# Interface edits in a minibinder against antirestriction protein ArdR

Target, bacterial ArdR: MDLKTMIDDASRYREQEALVGKGGVVVFFEGEVQGWVNQLRNPEHWRPGCIAIDERGRTWTTIAGSERDGALMWLANHEL

Starting minibinder, 71 residues: SSREDRERAAELSNRLEAEGSLSREEGIDLVDIAIKHAEMGEEEVEKLLKLIKILPPEDQPEQRAILAARQ

Modelled complex:
């Protein structure tokens, strides 16, 4: 699943969950919504390969670490 | 240790997000830690190559070589 599709899905998820305008990020794994969190934090709570998407369409992915121990960091996919 | 590496990576990645850049030494530290702790596969290597791009161009070849050696 590509990033454009996930960005659209994140917007729909926010509408469904009354999260429009609440900030934070919607988190995906393998193209499926995992949930919403109010801030981009705690990469160790997520396995590597998750994608977080904010309301501006900025995206990050978790990298490094392992499924067992969680990811090491969130890596931005957009220009900083 | 693994805990120390995770704490350092968290500090540096938060600083990168907040400030948009790291010093040369900080960037190399973060890349080294990420390569050390990654489980190697095609997708993870692609992401680590993206992380390497935060470094000054003159530092990138060495880090790419370290990544390749891990594969």

## The site

The site on ArdR combined hydrophobic strand residues (I63, L72, M73 and L75) with a loop, A64 to A71, that offered backbone groups for hydrogen bonding. In the starting binder, helices 1 and 2 met target L72 and M73, helix 3 lay over target I63, and binder R6, H37 and E44 hydrogen-bonded to the loop backbone. All structures and binding effects described here were computed, not measured.

## Binder helices 2 and 3 and their connecting loop

The first mutant carried A34L in helix 2, where the alanine had only grazed target A64 and L72. The result was a large predicted loss. The binder could not be placed reliably on the target, so no contacts were available to explain it, and the starting design was kept.

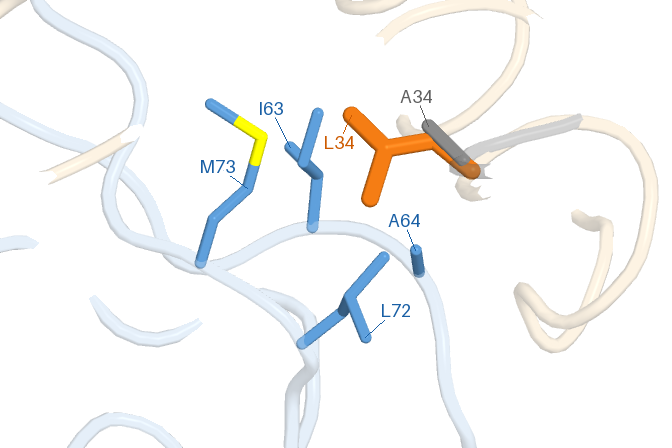
A34L laid onto the starting pose near target I63, A64, L72 and M73, with the old side chain gray, the new one orange and target residues blue. Dashes in these pictures mark polar contacts in a single prediction; the text follows the consensus of the predictions, so the two can differ.

A34L+K47Q+L48F combined the same edit with two in helix 3, where K47 had rested on target T61 and I63 and L48 had just reached I63. This mutant gave a large predicted gain and became the best design so far. L34 lay against target A64, L72 and M73, Q47 kept the lysine's partners, and F48 covered I63 and A64. Binder R6 added a hydrogen bond to the target D69 backbone and H37 reached target L72, while binder A9, L16 and E17 gave up interactions. The edits may have built a continuous hydrophobic surface that L34 could not form alone.

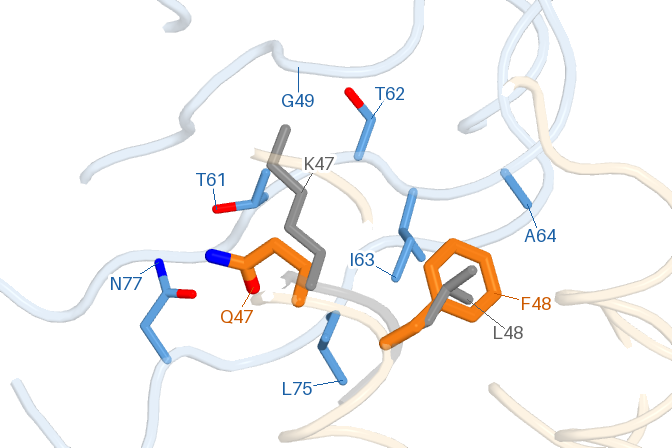
K47Q and L48F, with target residues including T61, I63 and A64.

H37N replaced a histidine that touched target L72 and shared a backbone-to-backbone hydrogen bond with target G65. A large predicted loss followed. N37 kept both interactions, while binder Q47 moved from target I63 to L75 and N77. The local contacts did not explain a loss of this size.

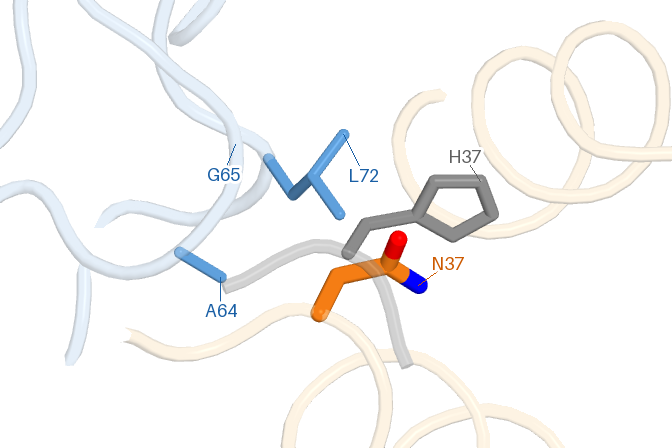
H37N beside target A64, G65 and L72.

In the binder loop, E39K reversed the charge of a residue lying against target S66. Predicted binding was essentially unchanged, and the edit was not kept. The lysine only skimmed target G65, suggesting that neither the negative charge nor the S66 contact mattered much.

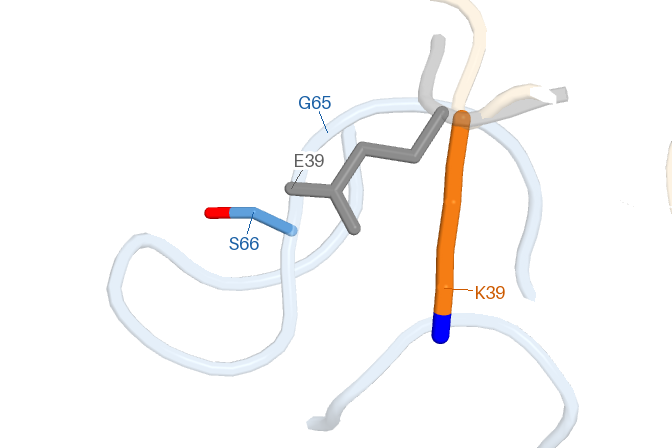
E39K beside target G65 and S66.

H37W put a larger ring in place of the histidine that met target G65 and L72. The predicted loss was large. The binder shifted, and W37 held no lasting contact with the target. Taken with H37N, this suggested that the position depended on histidine's particular size and polarity.

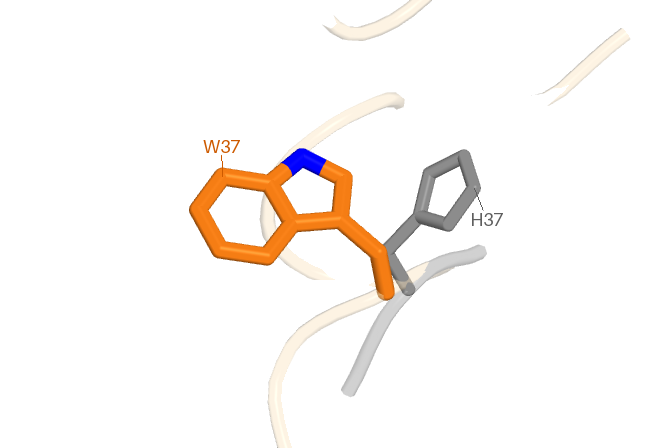
H37W, with the earlier binder laid onto the new pose.

## Binder helix 4 and the loop beside target S66

Q63Y changed a residue in binder helix 4 that had no consistent contact with the target. It brought a predicted gain and was carried forward in the best design so far. The tyrosine made no consistent contact either, so the interface offered no explanation, although an effect on the binder's own fold was possible.

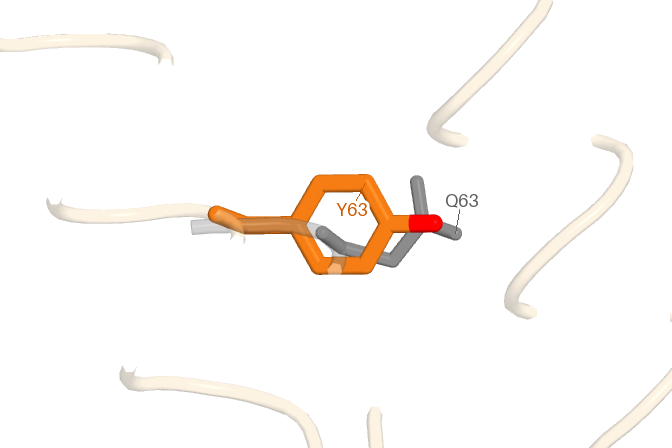
Q63Y in the binder, with no target residue near enough to be drawn.

E39Y placed an aromatic ring at the loop position next to target S66. This mutant showed a predicted loss. Y39 reached target P48 instead, and binder A38 and F48 both lost contact with target A64. Accommodating the ring may have pulled these neighbors out of place.

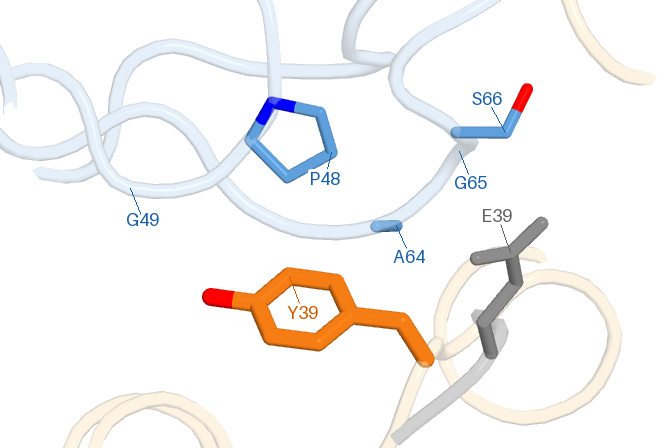
E39Y among target P48, G49, A64, G65 and S66.

In E39K+F48L+K50E, the original glutamate had touched target S66, the phenylalanine I63 and A64, and the lysine, faintly, L75 and N77. Together the edits produced a predicted loss. K39 met target S66, L48 retained only I63, and E50 had no stable partner. Binder L34 also left target A64, while binder E44 reached I63. Thinner packing around A64 was a plausible cause, though this mutant could not separate the edits.

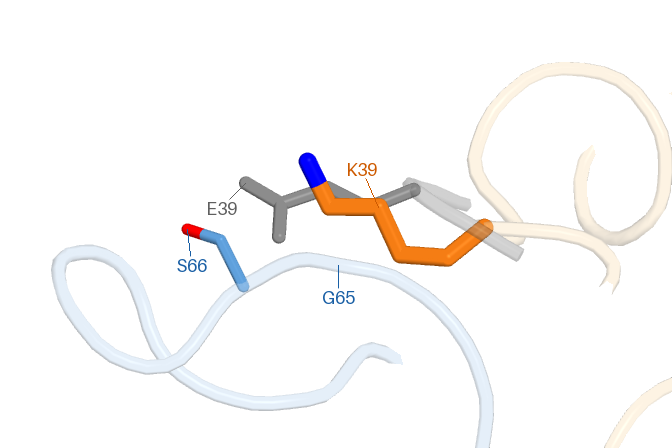
The E39K edit of this mutant, near target G65 and S66.

## Binder helix 3 and the target strands

Q47V+K50Q+L51I altered helix 3, where Q47 contacted target T61 and I63, K50 brushed L75 and N77, and L51 sat on I63 and L75. The outcome was a predicted loss. V47 and Q50 kept their predecessors' contacts, but I51 exchanged target I63 for M73, and binder A38 lost target A64. Valine and isoleucine branch close to the backbone and may have suited the helix less well, but no single edit could be blamed.

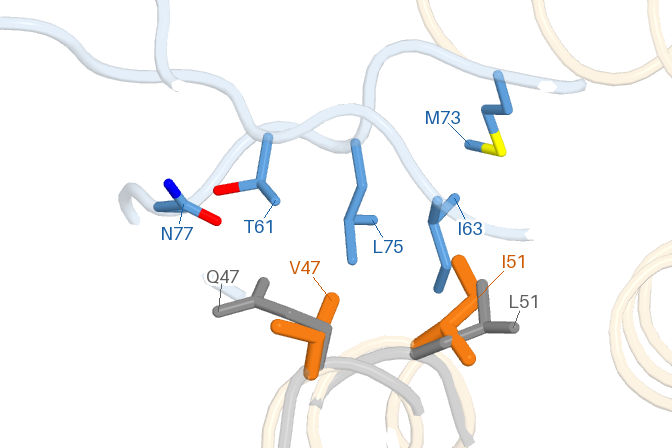
Q47V and L51I facing target T61, I63, M73, L75 and N77.

L51S exchanged the leucine on target I63 and L75 for a small polar residue. It led to a predicted loss. S51 made only marginal contact with target M73 and L75, and target A64 lost both its packing with binder A38 and its hydrogen bond from binder E44. Serine was probably too short and polar to cover this hydrophobic patch.

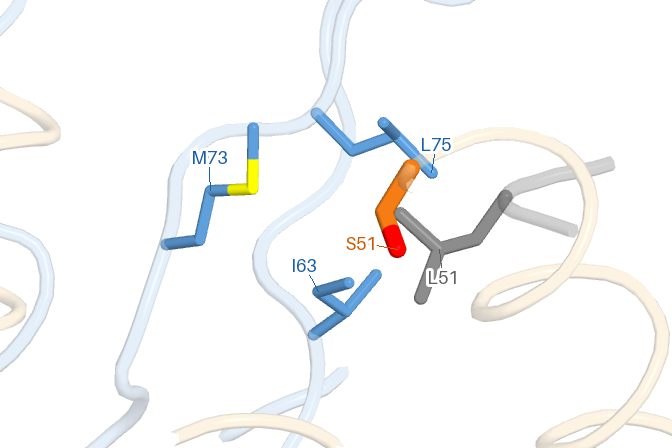
L51S opposite target I63, M73 and L75.

## The surface around target A64 and M73

L34S made the same substitution in helix 2, at the leucine bridging target A64, L72 and M73. Here the predicted loss was large. The binder adopted a different pose, with S34 just within reach of target I63, M73 and L75. This suggested that the leucine had become a hydrophobic anchor that helped orient the binder.

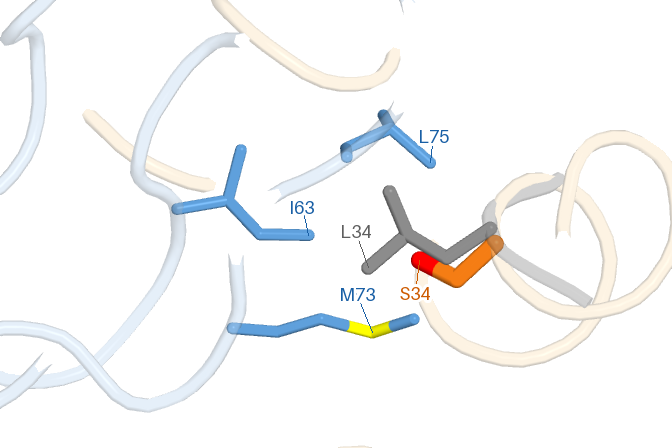
L34S near target I63, M73 and L75, with the earlier binder laid onto the new pose.

A38I enlarged a binder loop residue that rested against target A64. A predicted loss resulted. I38 found no regular partner on the target, and the hydrogen bond from binder E44 to the A64 backbone disappeared. The close approach of the two loops probably left little room for a branched side chain.

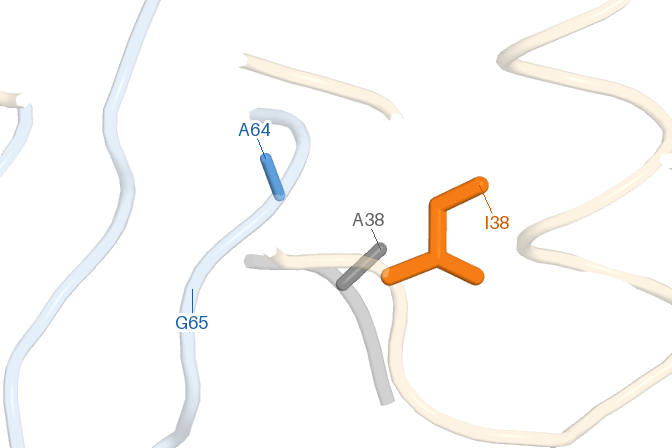
A38I beside target A64 and G65.

F48L, on its own, restored the starting leucine where phenylalanine had covered target I63 and A64. The reversion registered as a predicted loss. L48 only grazed I63, so the broader ring probably filled space that leucine could not. This supported a role for F48 in the earlier predicted gain, without showing that it accounted for all of it.

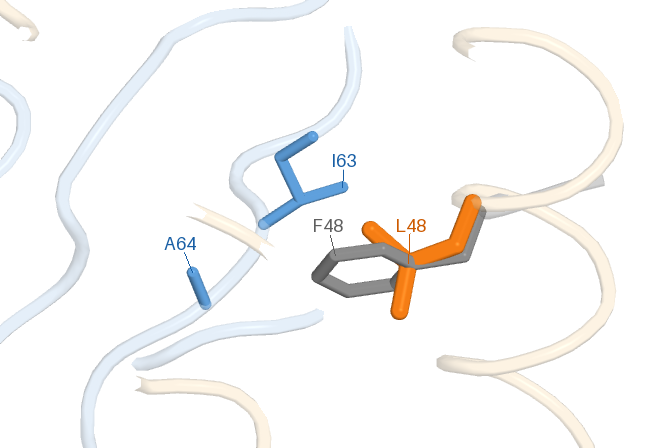
F48L next to target I63 and A64.

H37K+E44V+Q47Y replaced the histidine at target G65 and L72, the glutamate bonded to the A64 backbone, and the glutamine on T61 and I63. The combination caused a large predicted loss. Y47 still touched T61 and I63, but neither K37 nor V44 stayed in contact with the target. Losing the hydrogen bonds to the target loop was a likely reason, although the individual contributions were unresolved.

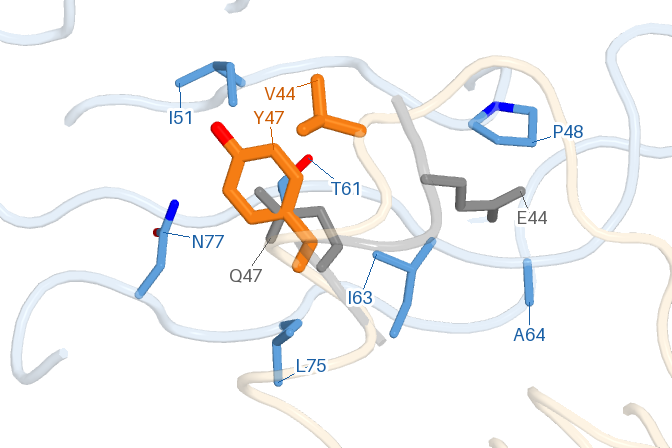
Q47Y and E44V, with target residues including T61, I63 and A64.

L30S shortened a helix 2 side chain that leaned on target M73. The mutant incurred a large predicted loss. S30 no longer held the target, and the binder shifted. Binder R6 gained a salt bridge with target D69, and binder A9 and A10 reached target L72 and P43, respectively. However, the hydrogen bonds from R6 to the D69 and A71 backbones and from binder H37 to target G65 were lost. The leucine thus appeared to keep the wider interface aligned.

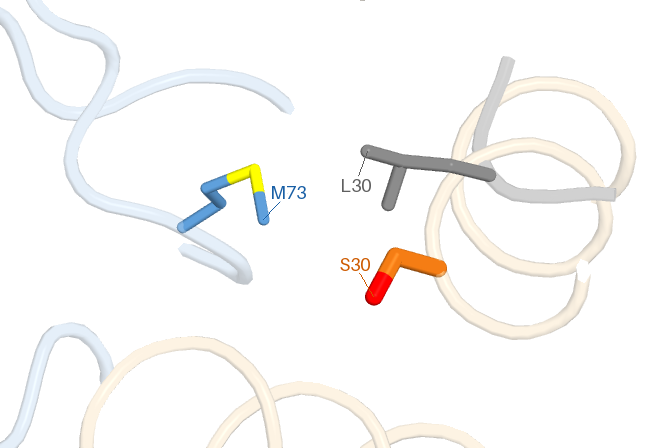
L30S beside target M73.

L34F+E39D+F48L changed the leucine on target A64, L72 and M73, the glutamate by S66, and the phenylalanine on I63 and A64. It gave a large predicted loss. No dependable arrangement of the complex emerged, leaving the new contacts unknown. F48L alone had cost less, so another edit probably contributed, perhaps through crowding by F34.

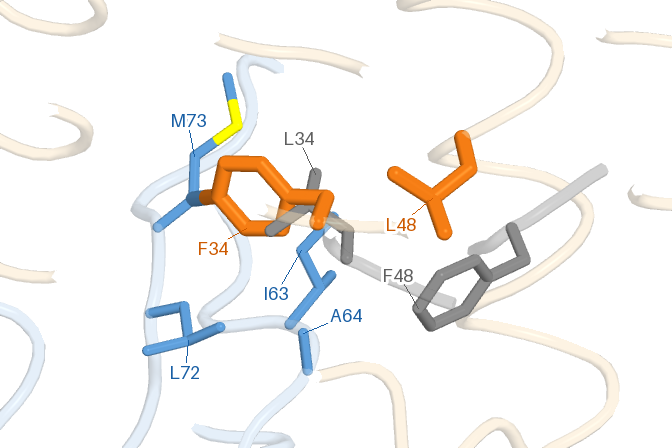
L34F and F48L with target I63, A64, L72 and M73.

## The complete interface

The best design overall carried A34L+K47Q+L48F+Q63Y. It showed a large predicted gain over the start, and its interface was modelled with confidence.

Final minibinder: SSREDRERAAELSNRLEAEGSLSREEGIDLVDILIKHAEMGEEEVEQFLKLIKILPPEDQPEYRAILAARQ

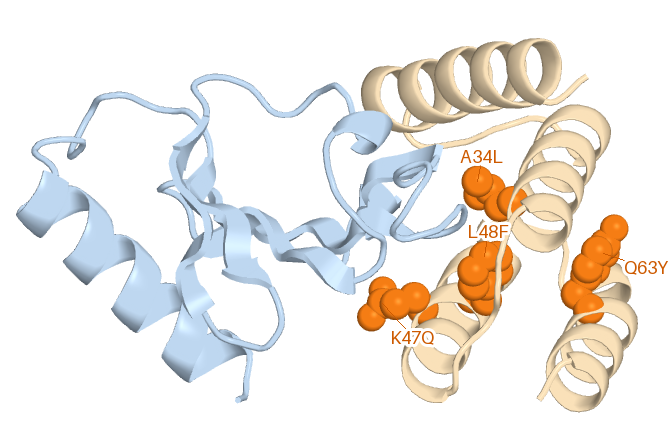
The final complex, with the target pale blue, the binder pale orange and side chains that differ from the start as orange spheres.

The predictions favored hydrophobic cover for target I63, A64, L72, M73 and L75, supplied by binder leucines at 30, 34 and 51 and phenylalanine at 48. L34 was favored alongside Q47 and F48, but not as a lone edit. Along the target loop, the preferred binder had histidine at 37, a small residue at 38, and hydrogen bonds to the target backbone from R6 and E44, though neither of those two was edited alone. Binder position 39 accepted glutamate or lysine, and tyrosine was favored at binder position 63 without a steady contact. The predictions argued against serine at the leucine anchors, replacement of H37 or F48, and bulky loop residues such as I38 or Y39.